Interviewer: The target is a rhodanese domain-containing protein from Pezizomycotina.

Target sequence: MSASEQQPWYAAYPQPVTEAVYLPRSTVLEWFSSEDKIPGKHFVLVDLRRYDHEGGTIKTSINLPAQSMHPSIPTLYTLFLSAGVSTIVFYCGSSQGRGARAASWMQDYINEKGDKNMKSYALEWGIKGWVKEGGKLLEMIDGYEEEVWKKFA

Starting minibinder sequence: DEEEEEIEIAQQQIKIVERFIRILMANGPNSEGGKISLKKLRKLLIKLMKQLERMIKEEEDFDD

Structure prediction before any mutation:
């Protein structure tokens, strides 16, 4: 616990090789109205925020704190493969740090397995971008708490 | 401690598998493919729970 005060949490793990690929929120939003894209069967959203999902989480997200992500990659791969998932989208607040790193780590593993169907992405601008866009996107947040997000407006 | 950290990670893995099963049941179509996926995921959950149980038991036995 105290050892990480001087080092970033990811220092214990290898640097990712694959550069992160981003998906815009509009693409992900479209999936929720598509009969061909079903959460948990075709795509999965992974919320990487550390301690809790203050302000809510995008509907159908699973929560896996970024600090636990790298050791969990083989389990995540097995889980998603068994369910037939081909599209994984990682996010955090802005997806410029944790989201991008997680997406790259997962894609490295996918590549090492020789899997050409599964793809790992980061959600561009994260959940902060999602909430800032507003409108229909807010309807897709489970446990939405407006007062939490006012601090970032 | 490294053993406690590994146990916590295993607990998180169980939690995400349980959550994922609930997502699939709530939001996926009722299809033969979906039913097969759920059977596979439940087997994975059992494996992870047995692995966690073994890790805890080994930690207890290691302390003399």

Designer: All structures and binding outcomes here are computed predictions, not measurements.

Interviewer: The first step is I16V/I23L, in the binder's first helix. I16 rests against target L64 and L76, and I23 against target P39. What happens?

Designer: Predicted affinity rises sharply, and this becomes the working design. V16 keeps both partners and adds target I62, while L23 extends to target G40 and T60. Binder F20 also gains target I62 and V85. A smaller side chain at 16 and a differently branched one at 23 may seat the helix better, though their effects can't be separated.

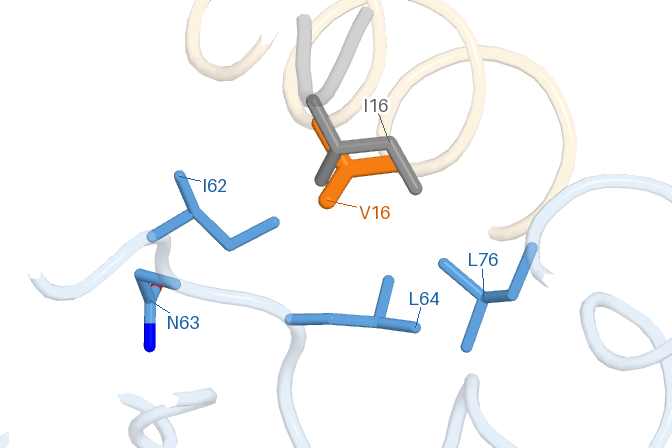
I16V beside target I62, N63, L64 and L76, with the old side chain gray, the new one orange and target residues blue. These views use one predicted model apiece and draw its polar contacts as dashes; the description keeps to bonds found in a majority of the models.

Interviewer: What about Q13E/N27Q? Binder Q13 hydrogen-bonds to target S72 and the P71 backbone, and binder N27 to the backbone of target P39.

Designer: Predicted binding is weaker, so neither edit stays. E13 holds on to S72 and touches target T75, and Q27 leans on target I38, but both backbone hydrogen bonds disappear. Either loss could matter.

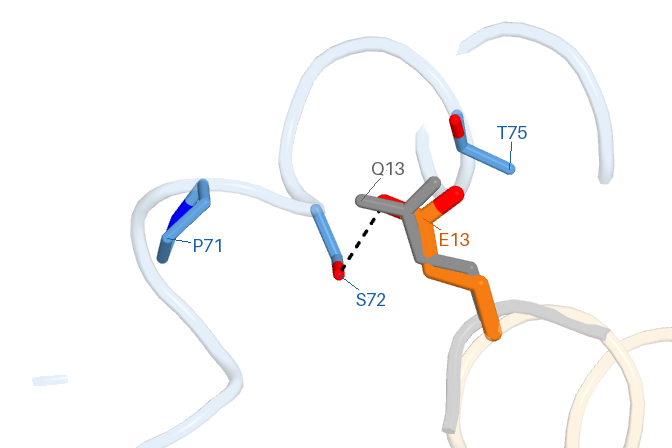
Q13E with target P71, S72 and T75.

Interviewer: In K15R/G33E, one edit falls in each helix, and neither original residue touches the target consistently.

Designer: The pair is predicted to improve binding and is carried forward. The new residues make no lasting contact either, although binder Q12 gains a hydrogen bond to target S68, and binder Q13 one to target T75. The benefit may be indirect: glutamate favors a helix more than glycine does.

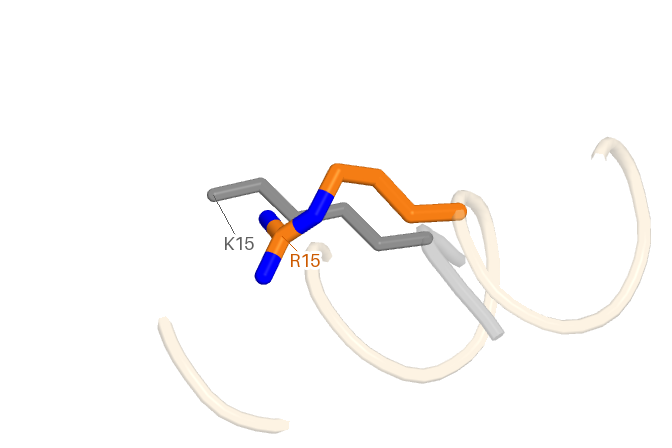
K15R, with no target residue near enough to be drawn.

Interviewer: And Q13E alone? The binder's glutamine now hydrogen-bonds to target S72 and T75.

Designer: Predicted affinity is essentially unchanged, and the working design keeps Q13. Glutamate has a similar shape and can accept hydrogen bonds from both hydroxyls, so the same contacts survive.

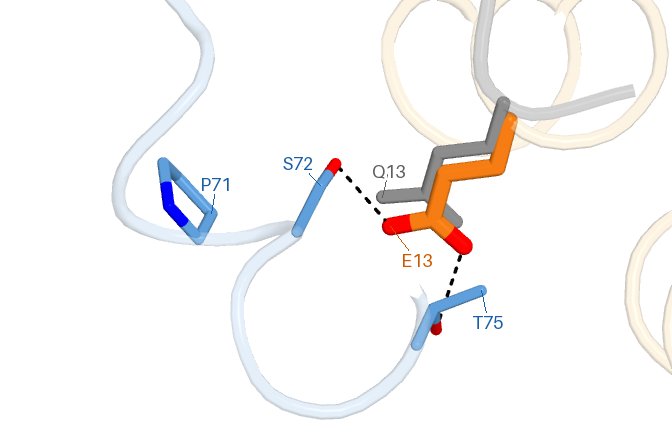
Q13E alongside target P71, S72 and T75.

Interviewer: Next is D1S/N27W. Binder D1 sits at the chain's tip with no regular target contact, while N27 touches target I38 and bonds to the P39 backbone.

Designer: This version is predicted to bind more tightly, and both edits stay. S1 remains off the interface. W27 gives up the hydrogen bond but spreads over target I38, P39 and T60. Covering those loops with a broad ring is the likelier source of the gain, though the edits come together.

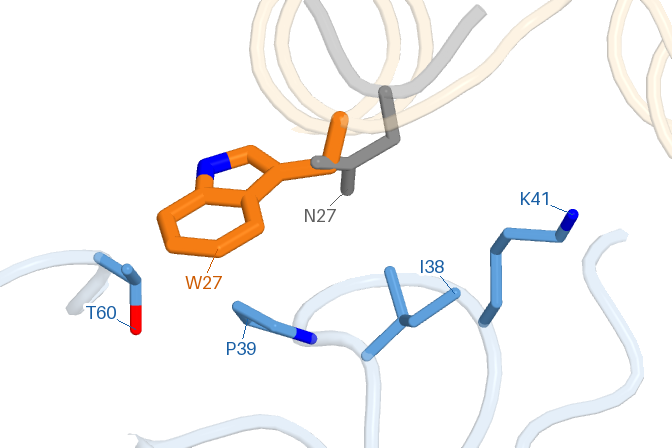
N27W with target I38, P39, K41 and T60.

Interviewer: How does V16I/K40I fare? Binder V16 currently touches target L64, and binder K40, in the second helix, lies against target S82.

Designer: Predicted affinity falls steeply, and both are dropped. I16 reaches target I62, N63 and L64, and I40 still meets S82, but binder Q12 loses its bond to target S68. The extra bulk at 16 may displace the helix, which fits the earlier gain with valine. Isoleucine may also suit the polar serine poorly.

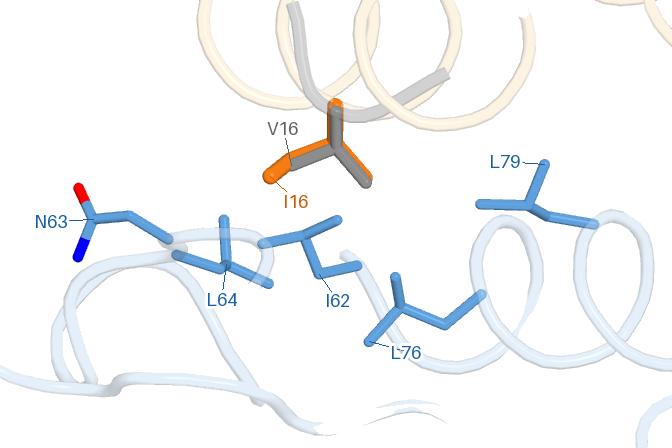
V16I among target I62, N63, L64, L76 and L79.

Interviewer: S37D/L48V changes the second helix. Binder S37 hydrogen-bonds to the backbone of target S82 and A83, and binder L48 rests on target T75.

Designer: Predicted binding is far weaker, and the pair is set aside. No reliable bound arrangement emerges, so there are no new contacts to read. Aspartate may place a negative charge against backbone carbonyls, while valine has less reach and favors helices less than leucine. Either could be responsible.

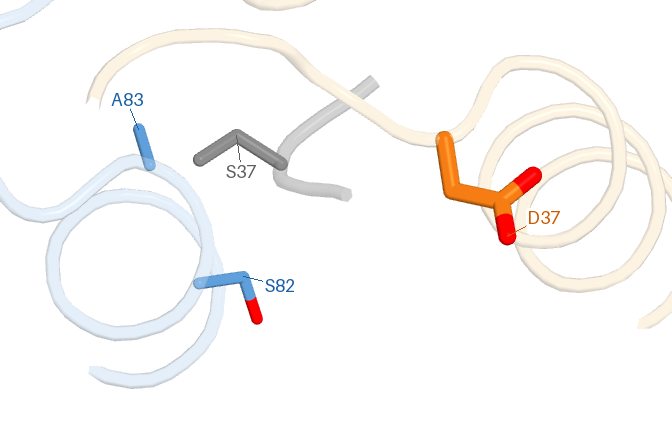
S37D, overlaid on the earlier design's pose, with target S82 and A83.

Interviewer: What does Q13F do to the binder site that bonds with target S72 and T75?

Designer: It is predicted to impair binding severely, and Q13 stays. Again the binder cannot be placed with confidence. Phenylalanine offers those hydroxyls no comparable hydrogen bonds, and its ring may be too bulky there.

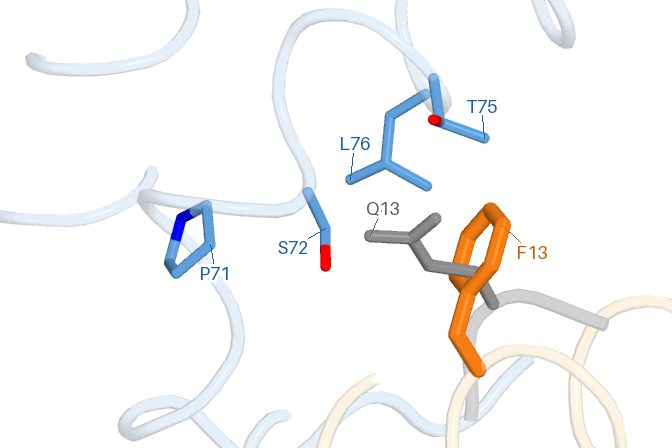
Q13F, superimposed on the earlier design's pose, near target P71, S72, T75 and L76.

Interviewer: Then L48P, replacing the binder leucine that lies on target T75.

Designer: The variant is predicted to bind much more weakly and is discarded. P48 has no persistent target contact, and binder Q13 loses its packing against T75. Proline lacks the backbone NH a helix needs, so it probably distorts the helix as well as removing leucine's reach.

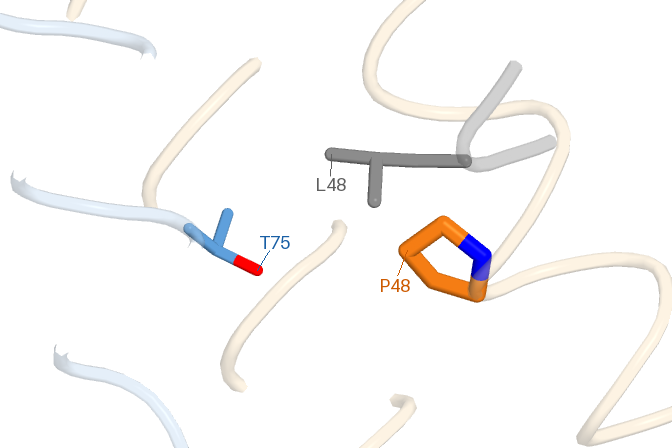
L48P and target T75.

Interviewer: Consider L24F/L44K. Binder L24 touches target G40 and K41, and binder L44 touches target T78 and L79.

Designer: Predicted binding holds about level, so the working design is unchanged. F24 meets target K41 and A83, while K44 trades hydrophobic packing for a hydrogen bond to T78. Both sites may be tolerant, or a gain at one may mask a loss at the other.

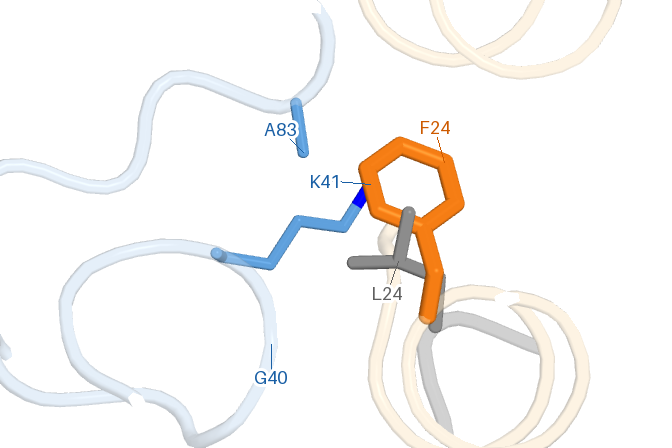
L24F with target G40, K41 and A83.

Interviewer: And L41F? That binder leucine nestles against target L79, S82 and A83.

Designer: Predicted affinity drops a long way, so leucine remains. F41 touches the same residues, but binder Q12 loses its bond to target S68, and binder F20 loses target I62. The larger ring may wedge against the target's helix and shift the rest of the binder.

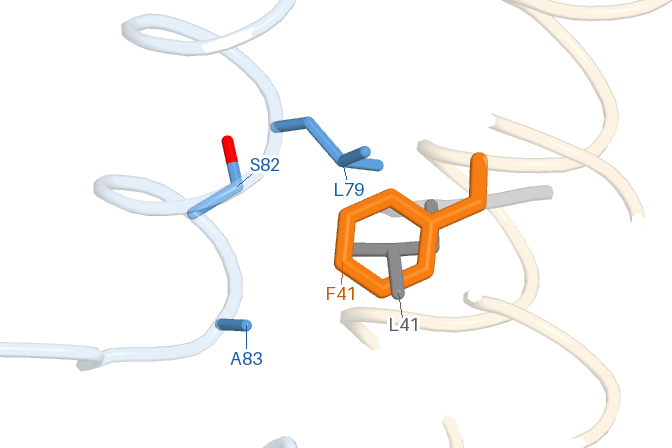
L41F against target L79, S82 and A83.

Interviewer: S37A removes the binder hydroxyl that bonds to the backbone of target S82 and A83. What follows?

Designer: Predicted binding is stronger, and A37 joins the working design. Alanine only grazes those residues, while binder W27 shifts from target P39 toward G40 and K41. Serine's hydrogen bonds appear dispensable. A small, helix-favoring residue may fit this close approach without the cost of stripping water from a polar group.

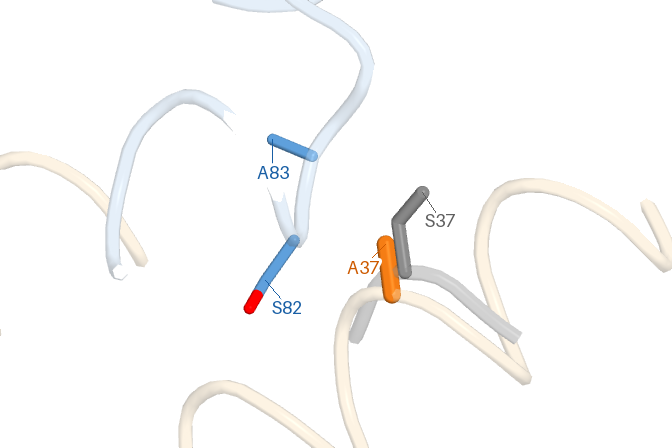
S37A next to target S82 and A83.

Interviewer: Now A10T/Q13E. Binder A10 has no stable target contact, and Q13 still bonds to target S72 and T75.

Designer: Predicted affinity falls, and neither is kept. T10 makes no lasting contact, and E13 preserves both bonds, but binder I9 loses target S68 and binder Q12 loses target P65. Threonine could weaken the helix, though this pair can't show which edit matters.

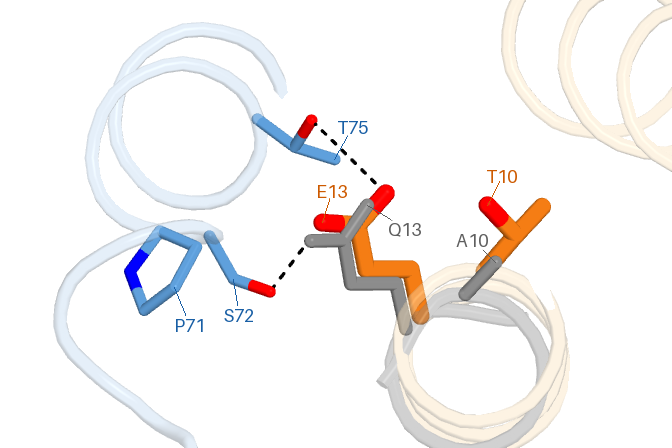
Q13E and A10T, with target P71, S72 and T75.

Interviewer: What if Q13E comes alone on this working design, starting from those same bonds to target S72 and T75?

Designer: It is predicted to impair binding, so glutamine stays. Both bonds persist, while binder I9 again loses target S68 and binder F20 loses target V85. The contacts don't clearly explain why the edit is neutral earlier and unfavorable here. Partly burying a charge may carry a cost that depends on the surrounding fit.

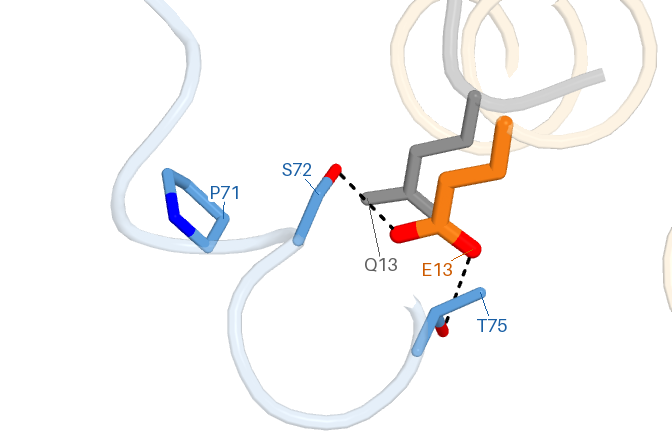
Q13E facing target P71, S72 and T75.

Interviewer: A37F replaces the binder alanine that just brushes target S82 and A83.

Designer: Predicted binding is much weaker, and alanine is retained. F37 does pack against both, but binder Q12 and Q13 lose their bonds to target S68 and T75 respectively, and binder V17 loses target L79. The ring probably pries the interface apart where only a small residue fits.

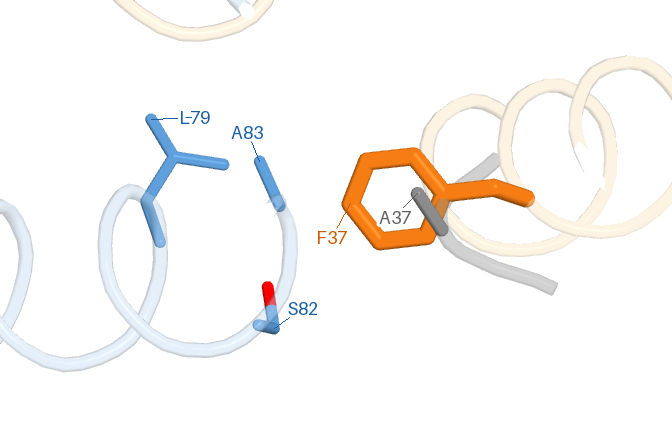
A37F near target L79, S82 and A83.

Interviewer: And V16W, where the binder's valine touches target L64?

Designer: Predicted affinity falls heavily, so valine stays. W16 reaches target L64, S72 and L76 and bonds to the N63 backbone. However, binder I9, Q12 and Q13 lose packing against target S68, P65 and S72 respectively. As with isoleucine, added bulk seems to unsettle the neighbors.

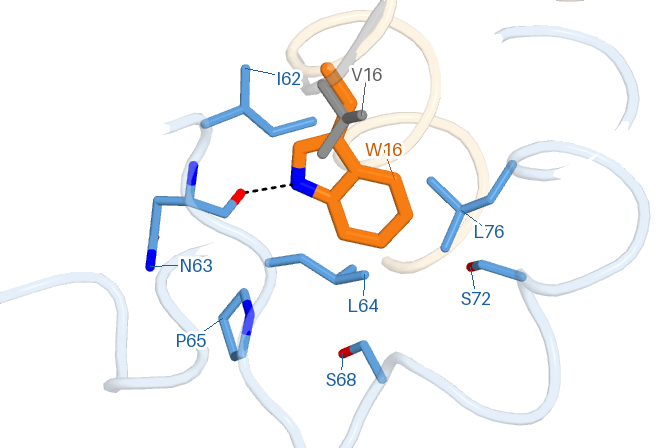
V16W amid target I62, N63, L64, P65, S68, S72 and L76.

Interviewer: Which design comes out best overall?

Designer: The one carrying D1S/K15R/I16V/I23L/N27W/G33E/S37A. It is predicted to bind far more tightly than the starting design, with a confidently modelled interface.

Final sequence: SEEEEEIEIAQQQIRVVERFIRLLMAWGPNSEEGKIALKKLRKLLIKLMKQLERMIKEEEDFDD

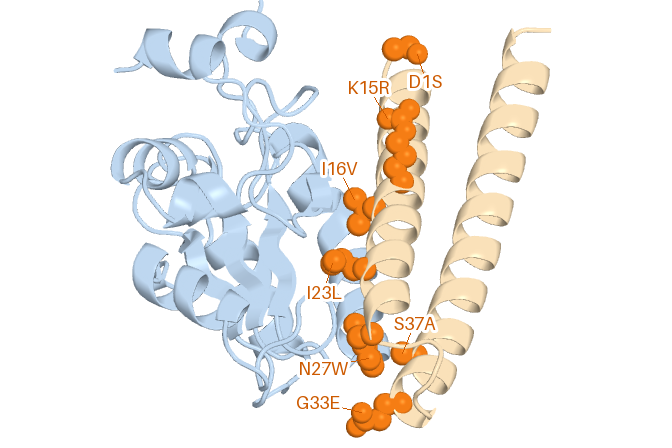
The whole final complex, with the target pale blue, the binder pale orange and side chains that differ from the start as orange spheres.

Interviewer: So what does this target want from a binder?

Designer: The predictions favor a hydrophobic center with closely matched side-chain sizes. Binder F20, never varied, sits among target G40, V44, L79, F80, A83 and V85. Around it, they favor a compact valine at binder position 16 against target L64, and leucine at 41 against target L79 and S82. Binder L23 and W27 cover the target's loop from I38 to K41, and each arrives in a favorable pair of edits.

At the other end, binder I9 rests on target P71 and S68, Q12 bonds to S68, and a neutral glutamine at 13 suits target S72 and T75. Along the binder's second helix, the predictions favor alanine at 37 and leucine at 48, and E33 forms a salt bridge with target K41 in the final model. Binder positions 24 and 44 may allow more freedom.

They disfavor aromatic bulk at binder positions 13, 16, 37 and 41, proline at 48, and probably negative charge at 37, while glutamate at 13 is neutral at best. Extra contacts from one residue appear to be worth little when they cost its neighbors theirs.